# Notebook: a three-helix minibinder against a TY-Chap N-terminal domain-containing protein

The surface covered by the binder is largely greasy. Leucine-rich helical stretches form one part of it, the edge of a sheet forms another, and loops carrying aromatic residues and prolines close the rim. A few charged side chains sit among the hydrophobic ones. The target is the TY-Chap N-terminal domain-containing protein from Arthrobacter, and the binder is a minibinder of 69 residues. Structures and binding effects alike were computed here; nothing was measured at the bench.

Target sequence: MAPEGVEDPIDVVVEDTLIRLLNLLGMPMPTWLAPEGPFVETALAAQEPGRDWAEIAREIAGSLEEMTSLEYLLVIYDIGLSEYSVYGQFAINEGNFQCEVVSEQFVPADVWPINDGCLRHSGWSAPENGNPNWSMRQDKPEQAADSVLTAMRSGLGCTDPQLISLTVGRF

Starting binder sequence: PPFFSFPLKKFIDEIIEKLKEASEETLEEMKKIIKESKPYLDIETKDPRLYYMKRIIKAILKFIEEKLQ

On the target, the helical part of the site includes Ile10, Val13, Val14, Leu18, Leu21, Leu22 and Leu25, with Glu15 and Arg20 as charged neighbors. The strands supply Tyr72, Gln89, Ala91 and Gln98, and the loops supply Phe106, Pro108 and Pro132. The binder reaches the strands with its N-terminal loop and the start of helix 1. Helices 1, 2 and 3 share the leucine-rich face, while the loop before helix 3 and that helix's first turns approach Phe106. Each step below placed one or two mutations on the baseline, meaning the best design so far, and a mutation was carried forward only if the predicted binding improved.

1. Step 1 combined E14R, on helix 1, with Y51F, near the start of helix 3. The predicted verdict for binding was essentially no change, so the baseline stayed as it was. Glu14 had only grazed the target's Met27, whereas Arg14 lay firmly against it. At position 51, the binder's Tyr51 had packed on the target's Phe106 and Pro132, and Phe51 kept both contacts. The likely reason for the small effect is that phenylalanine preserved the aromatic ring and gave up only a hydroxyl.

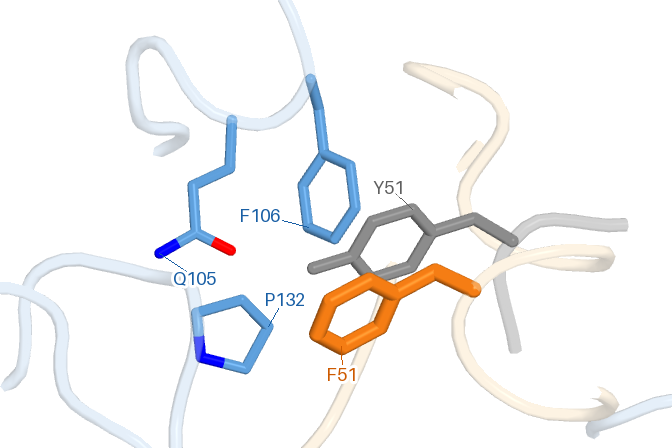
Close-up of Y51F with the target's Gln105, Phe106 and Pro132; the old side chain is gray, the new one orange and the target's residues blue. Dashes in these pictures mark polar contacts in a single prediction; only those that persist from model to model count as bonds in the text.

2. Step 2 introduced F3G in the N-terminal loop. Status of the mutation: predicted affinity about level with the baseline, which was kept. Phe3 had rested on the target's Phe106 and Pro132, while its backbone hydrogen-bonded to Gln89 and Asn133. Glycine has no side chain to offer, and the packing disappeared, but the backbone bond to Gln89 survived. That surviving bond may be part of why so drastic a trim cost so little in the prediction.

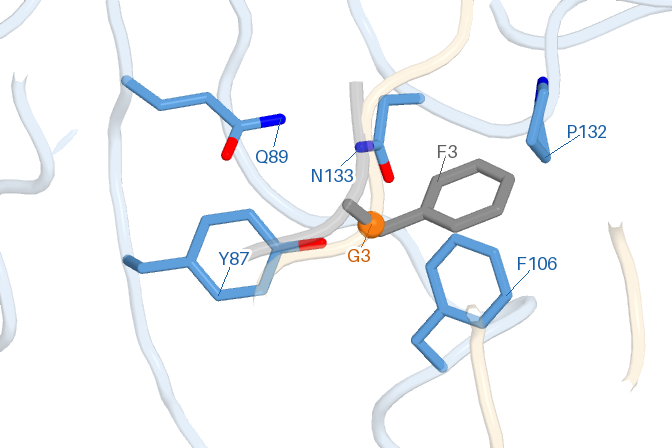
Close-up of F3G with the target's Tyr87, Gln89, Phe106, Pro132 and Asn133.

3. Step 3 combined F3V, in the N-terminal loop, with E36D, on helix 2. When the pair was modeled, the complex was predicted to be almost unaffected, and neither mutation was kept. Val3 lost the packing on the target's Phe106 and Pro132 but, like Gly3 before it, held the backbone hydrogen bond to Gln89. Glu36 had formed a salt bridge with the target's Arg20. Asp36 has the same charge on a shorter side chain, which probably explains why it made no steady contact there. Neither loss registered clearly in the prediction, though the pairing leaves the separate effects unknown.

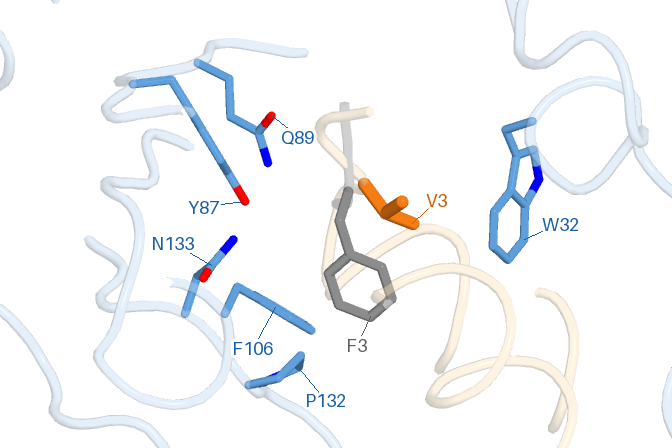
Close-up of F3V with the target's Trp32, Tyr87, Gln89, Phe106, Pro132 and Asn133.

4. Step 4 introduced I34S on helix 2. The sequence containing it was predicted to bind the target with about the same tightness, and the baseline did not move. Ile34 had packed on the target's Leu21. Ser34, smaller and polar, made only glancing contact with Leu21 and Thr17. Elsewhere, the binder's Ile57 picked up packing on the target's Val14, while a few hydrogen bonds dropped out. One possible reading is that the other hydrophobic residues around Leu21 covered for the missing isoleucine.

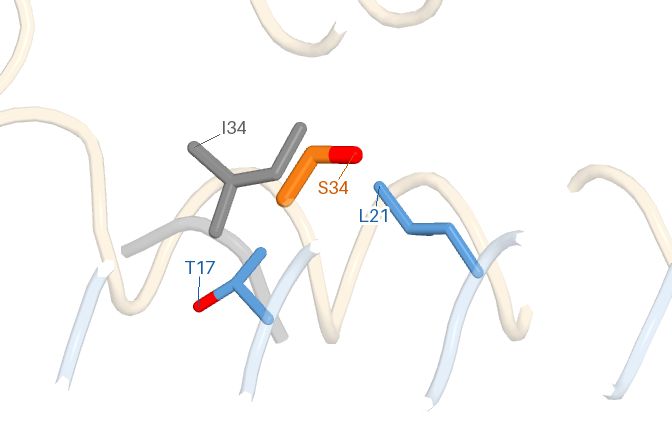
Close-up of I34S with the target's Thr17 and Leu21.

5. Step 5 combined Y40Q, toward the end of helix 2, with Y51H, on helix 3. The predicted verdict for binding was no real change, so both tyrosines remained in the baseline. Gln40 still packed on the target's Ile10 and Val13, as Tyr40 had. His51 stayed against Phe106 but lost Pro132. Histidine is also aromatic, which may have helped it hold Phe106. Because the two mutations were made together, a small gain from one could be hiding a small loss from the other.

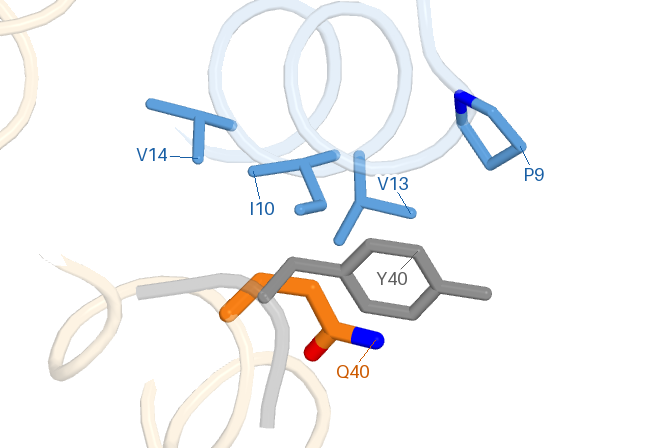
Close-up of Y40Q with the target's Pro9, Ile10, Val13 and Val14.

6. Step 6 introduced R49L near the start of helix 3. Status of the mutation: predicted affinity roughly retained from the baseline, and Arg49 was left in place. That arginine had formed a salt bridge with the target's Glu15, and its side chain had hydrogen-bonded to the backbone of Leu33 and Ala34 while packing on Pro35. Leu49 gave up all the polar contacts, kept Pro35 and packed on Leu33. The added hydrophobic contact may have offset the lost charge pairing.

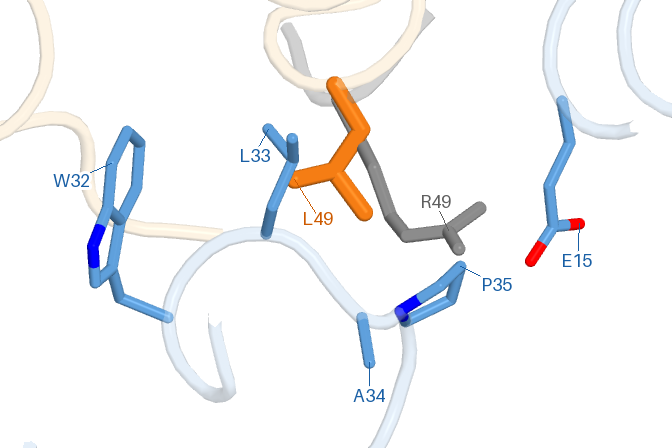
Close-up of R49L with the target's Glu15, Trp32, Leu33, Ala34 and Pro35.

7. Step 7 introduced M30K on helix 2. When it was modeled, the complex with the target was predicted to be nearly unaffected, and the baseline was retained. Met30 had sat against the target's Leu21, Leu24 and Leu25, and Lys30 touched the same three leucines. The long hydrocarbon part of lysine probably let it stand in for methionine there. The surroundings did shift: the binder's Glu36 lost its salt bridge with the target's Arg20, and Ile15 lost its packing on Leu22.

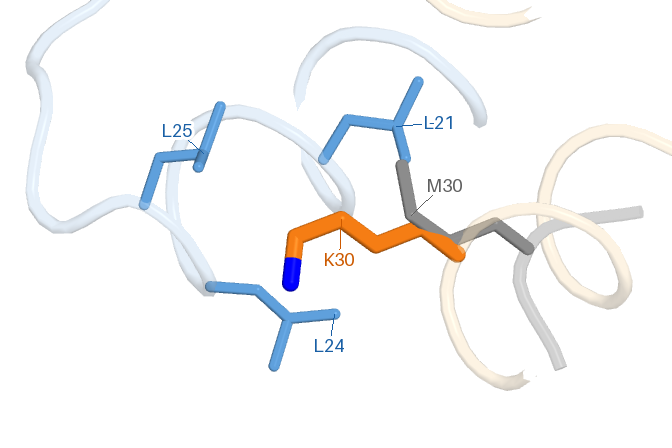
Close-up of M30K with the target's Leu21, Leu24 and Leu25.

8. Step 8 introduced F4S in the N-terminal loop. The sequence containing it was predicted to bind with about unchanged tightness, and Phe4 stayed in the baseline. Phe4 had packed on the target's Tyr72, Gln89, Ala91 and Phe171. Ser4, small and polar, brushed only Gln89. The contacts do not explain so mild an outcome, since little took the place of the lost packing beyond the binder's Arg49 settling on the target's Ala34.

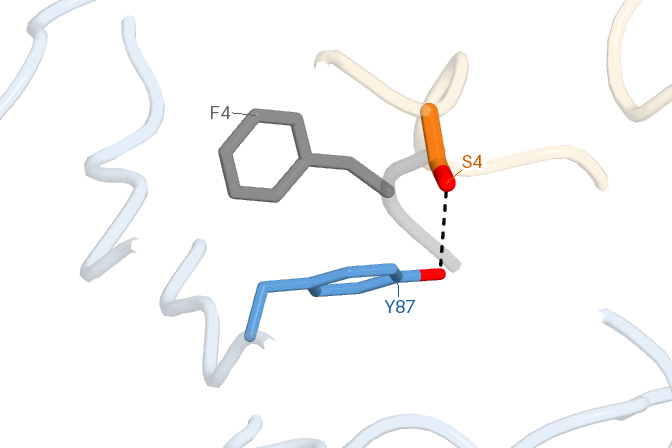
Close-up of F4S, with the old binder laid onto the new pose and the target's Tyr87 drawn.

9. Step 9 combined E29Y, early in helix 2, with I43Y, in the loop that follows that helix. The predicted verdict for binding was no clear change, and neither tyrosine was carried forward. Glu29 had scarcely met the target's Leu24, while Tyr29 packed on it; in exchange, the binder's Met30 lost its own contact with that leucine. Tyr43 kept the target's Ile10 and added Pro3. The new tyrosine at position 29 may partly have traded places with Met30 rather than adding to the interface.

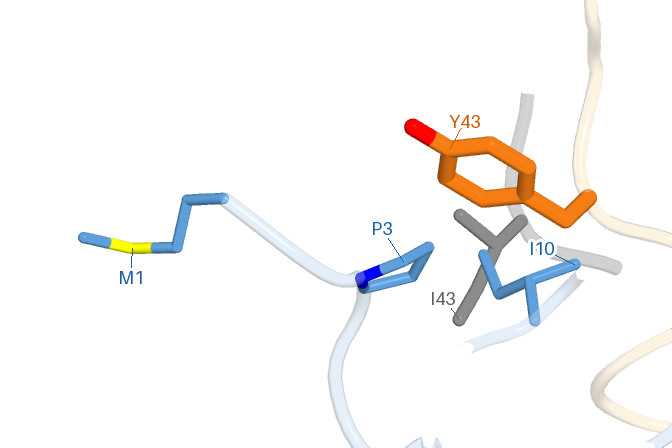
Close-up of I43Y with the target's Met1, Pro3 and Ile10.

10. Step 10 combined L41A, at the end of helix 2, with K46E, in the loop before helix 3. Status of the pair: predicted affinity about the same as the running best, so the baseline was unchanged. Leu41 had only skimmed the target's Val14, and Ala41 made similarly light contact with Val14 and Ile10. Lys46 had packed on the target's Pro108, while Glu46 packed on Tyr84 instead. Reversing the charge moved the contact without a visible predicted benefit, although the partner mutation prevents a clean reading.

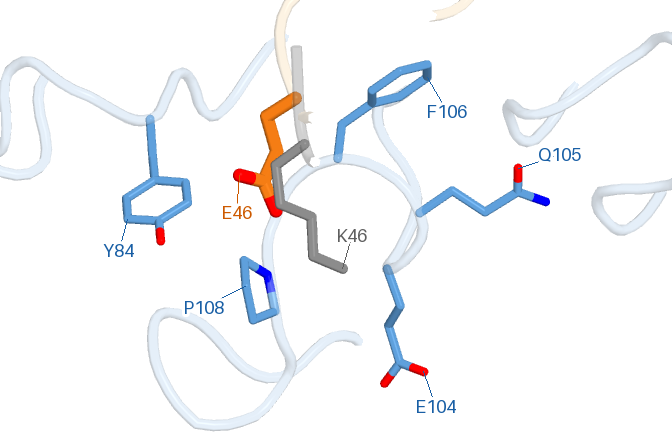
Close-up of K46E with the target's Tyr84, Glu104, Gln105, Phe106 and Pro108.

11. Step 11 introduced P2A in the N-terminal loop. When it was modeled, the complex with the target was predicted to be stabilized, and P2A entered the baseline. Ala2 packed on the target's Tyr72 just as Pro2 had. The gains were next door: the binder's Phe3 now touched the target's Trp32, and Phe4 touched Glu100. Against that, the binder's Tyr52 lost Leu33, and Arg55 lost a hydrogen bond to Asn129. Alanine restricts the backbone less than proline, which may have let the neighboring residues settle, but the contacts alone do not prove it.

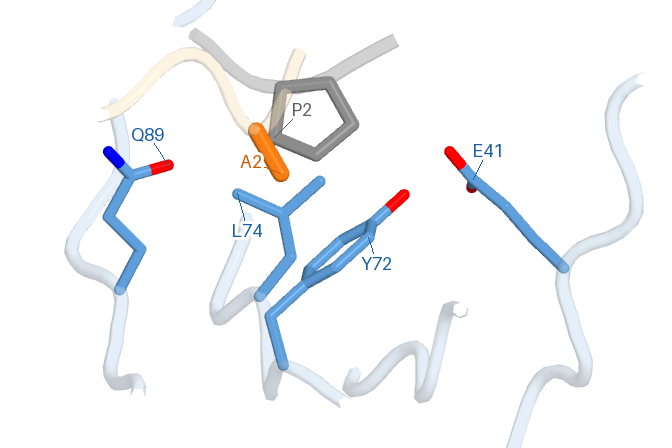
Close-up of P2A with the target's Glu41, Tyr72, Leu74 and Gln89.

12. Step 12 introduced K46Y in the loop before helix 3. The sequence containing it was predicted to bind the target far more tightly, and K46Y joined P2A in the baseline. In that baseline, Lys46 had packed on the target's Tyr84, Phe106 and Pro108, with a side-chain hydrogen bond to the backbone of Glu104. Tyr46 gave up the hydrogen bond, kept the packing and extended it to Gln105. An aromatic ring probably suits this cluster of aromatic residues and proline better than a charged, flexible side chain does.

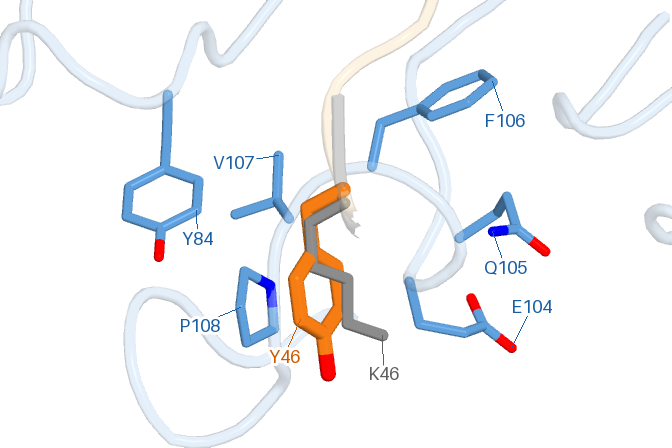
Close-up of K46Y with the target's Tyr84, Glu104, Gln105, Phe106, Val107 and Pro108.

13. Step 13 combined P7L with L8V, both in the first turn of helix 1. The predicted verdict for binding was improvement, and the pair was carried forward. Leu7 kept the contacts that Pro7 had made with the target's Trp32 and Phe171, and Val8 stayed on Trp32 as Leu8 had. Elsewhere, the binder's Tyr46 gained Val107, while Phe6 lost Phe171. All the side chains involved at positions 7 and 8 are hydrophobic, and the direct contacts hardly changed, so they do not explain the gain or show which mutation mattered.

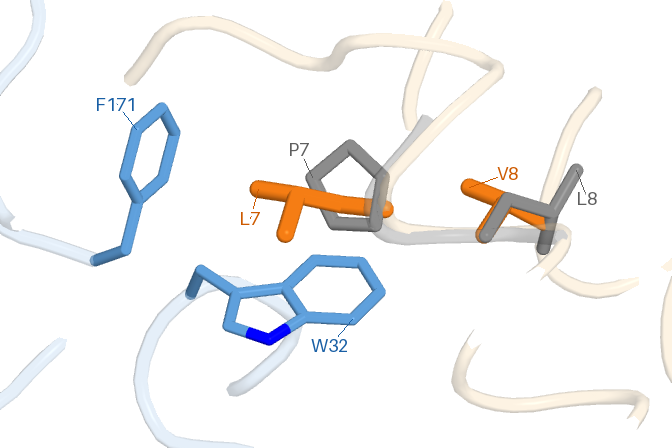
Close-up of P7L + L8V with the target's Trp32 and Phe171.

14. Step 14 combined F4P, in the N-terminal loop, with S37A, on helix 2. Status of the pair: predicted affinity diminished versus the running best, and neither was kept. In the current baseline, Phe4 spread across the target's Tyr72, Gln89, Phe90, Ala91, Gln98, Glu100 and Phe171. Pro4 retained only Tyr72 and Ala91. Ala37 still packed on Thr17, as Ser37 had. The smaller, non-aromatic residue at position 4 is the more visible disturbance, but the pair does not isolate it as the cause.

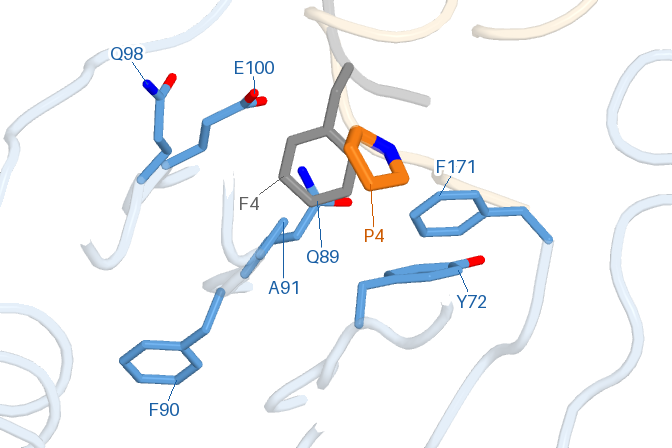
Close-up of F4P with the target's Tyr72, Gln89, Phe90, Ala91, Gln98, Glu100 and Phe171.

15. Step 15 introduced F4V, again in the N-terminal loop and this time alone. When it was modeled, the complex with the target was predicted to be strongly destabilized, and Phe4 was kept. Val4 held on to the target's Ala91 and Phe171 but lost the rest of the broad patch that Phe4 had covered. The binder's Ser5 gained a hydrogen bond to Glu100, which did not rescue the prediction. Valine is hydrophobic but much smaller than phenylalanine, so lost coverage is a reasonable inference.

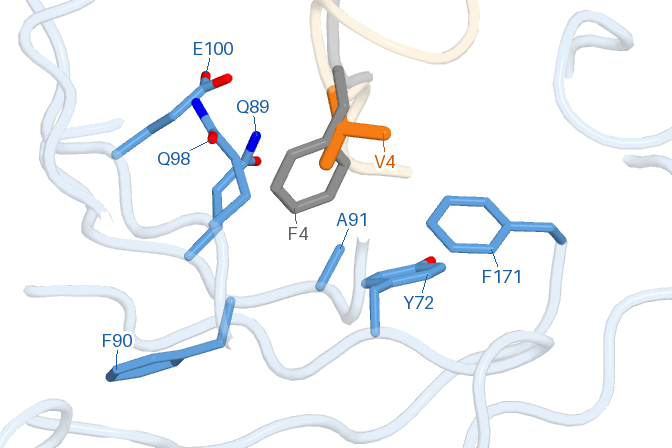
Close-up of F4V with the target's Tyr72, Gln89, Phe90, Ala91, Gln98, Glu100 and Phe171.

16. Step 16 combined D47M, in the loop before helix 3, with Y51K, on that helix. The sequence containing both was predicted to bind the target far more loosely, and the baseline was left alone. Asp47 had made only marginal contact with the target's Phe106, and Met47 made none that lasted. Tyr51 had packed on Gln105, Phe106 and Pro132, whereas Lys51 kept the first two and lost the proline. Replacing an aromatic ring with a charged chain is a plausible cause, though D47M cannot be excluded from the blame.

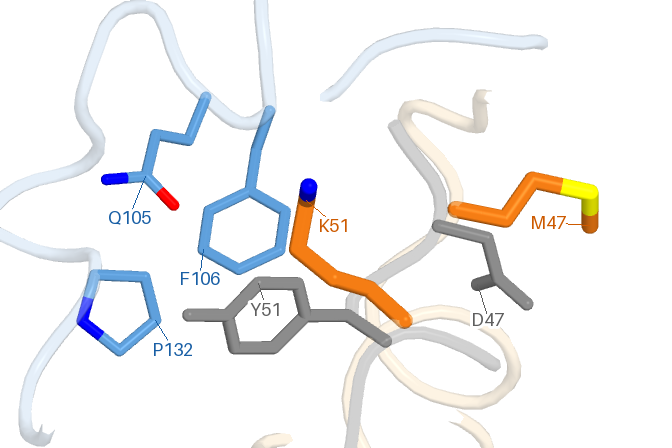
Close-up of Y51K + D47M with the target's Gln105, Phe106 and Pro132.

17. Step 17 introduced Y40L toward the end of helix 2. The predicted verdict for binding was no meaningful change, and Tyr40 stayed. Leu40 packed on the target's Ile10 and Val13, exactly the residues that Tyr40 had met, while the binder's Ser37 lost its packing on Thr17. Leucine is a natural partner for isoleucine and valine, which probably made up for the missing ring.

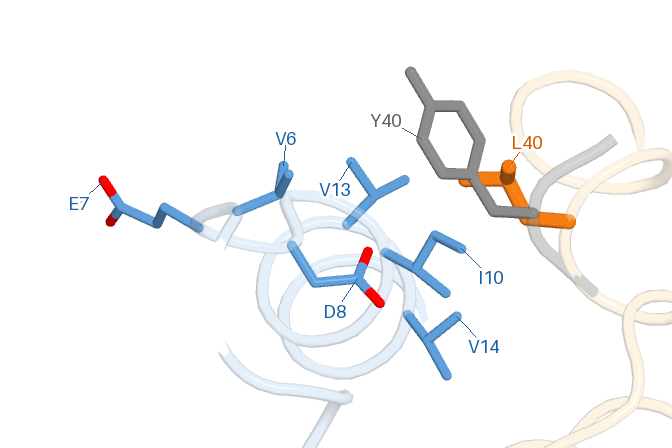
Close-up of Y40L with the target's Val6, Glu7, Asp8, Ile10, Val13 and Val14.

18. Step 18 introduced Y51Q on helix 3, with no companion mutation. Status of the mutation: predicted affinity greatly diminished versus the running best, so Tyr51 was retained. The side chain of Gln51 hydrogen-bonded to the backbone of the target's Gln105 and still packed on Phe106, but Pro132 was lost. The binder's Tyr46 also lost Val107, and Arg55 lost its hydrogen bond to the backbone of Gly130. The new polar contact apparently did not replace what the aromatic ring had provided.

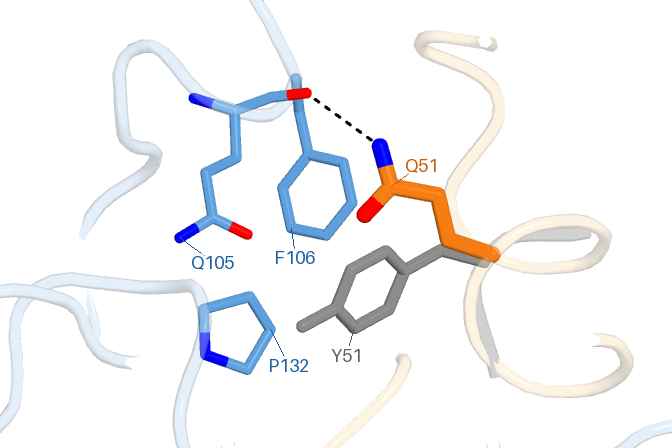
Close-up of Y51Q with the target's Gln105, Phe106 and Pro132.

19. Step 19 introduced E36L on helix 2. When it was modeled, the complex with the target was predicted to be about as stable as before, and the baseline stood. Glu36 had formed a salt bridge with the target's Arg20, and Leu36 found no steady partner in its place. An exposed salt bridge often contributes little net binding, which would fit this result.

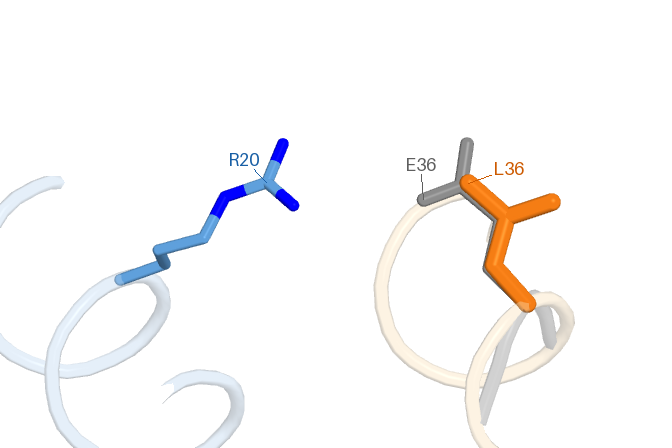
Close-up of E36L with the target's Arg20.

The best design overall was therefore the baseline set at step 13, which carries P2A, K46Y, P7L and L8V. It was predicted to bind far better than the starting design, with a confidently modeled interface.

Final binder sequence: PAFFSFLVKKFIDEIIEKLKEASEETLEEMKKIIKESKPYLDIETYDPRLYYMKRIIKAILKFIEEKLQ

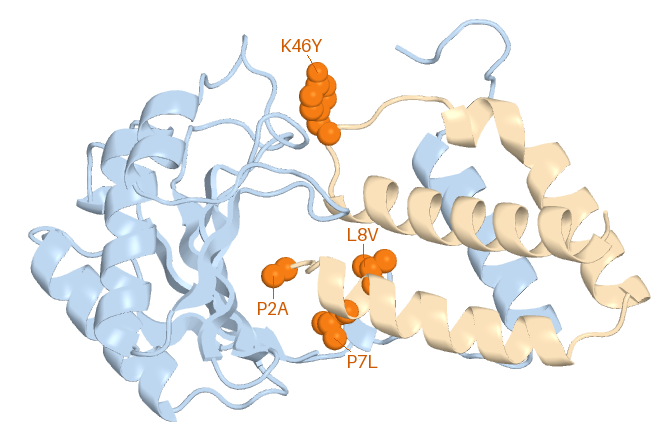
The whole final complex, with the target in pale blue, the binder in pale orange and the side chains that differ from the start as orange spheres.

What this target wants from a binder, as far as the predictions go, is aromatic coverage of its strand and loop side. Position 46 had the clearest gain: tyrosine was strongly favored over lysine beside the target's Tyr84, Phe106 and Pro108, while glutamate, tested with L41A, brought no benefit. Position 51 favors an aromatic residue against Phe106 and Pro132. Phenylalanine and histidine were tolerated in early pairs, whereas glutamine alone, and lysine alongside D47M, were predicted to be far worse in the later baseline. Position 4 favors phenylalanine across the strands. Valine there was strongly disfavored and proline did worse in a pair, but serine had been neutral in the starting design, so the penalty may depend on the surrounding interface.

At position 2, alanine was favored over proline. Leucine at 7 and valine at 8 were favored together, with their separate shares unknown. The leucine-rich helical face wants mainly hydrophobic contact but was forgiving: single changes at positions 30, 34 and 40 barely moved the prediction. The salt bridges from positions 36 and 49 to Arg20 and Glu15 also looked dispensable when each was replaced by leucine. The predictions therefore favor keeping broad aromatic side chains at 4, 46 and 51, and avoiding small or non-aromatic replacements there once the improved interface is in place.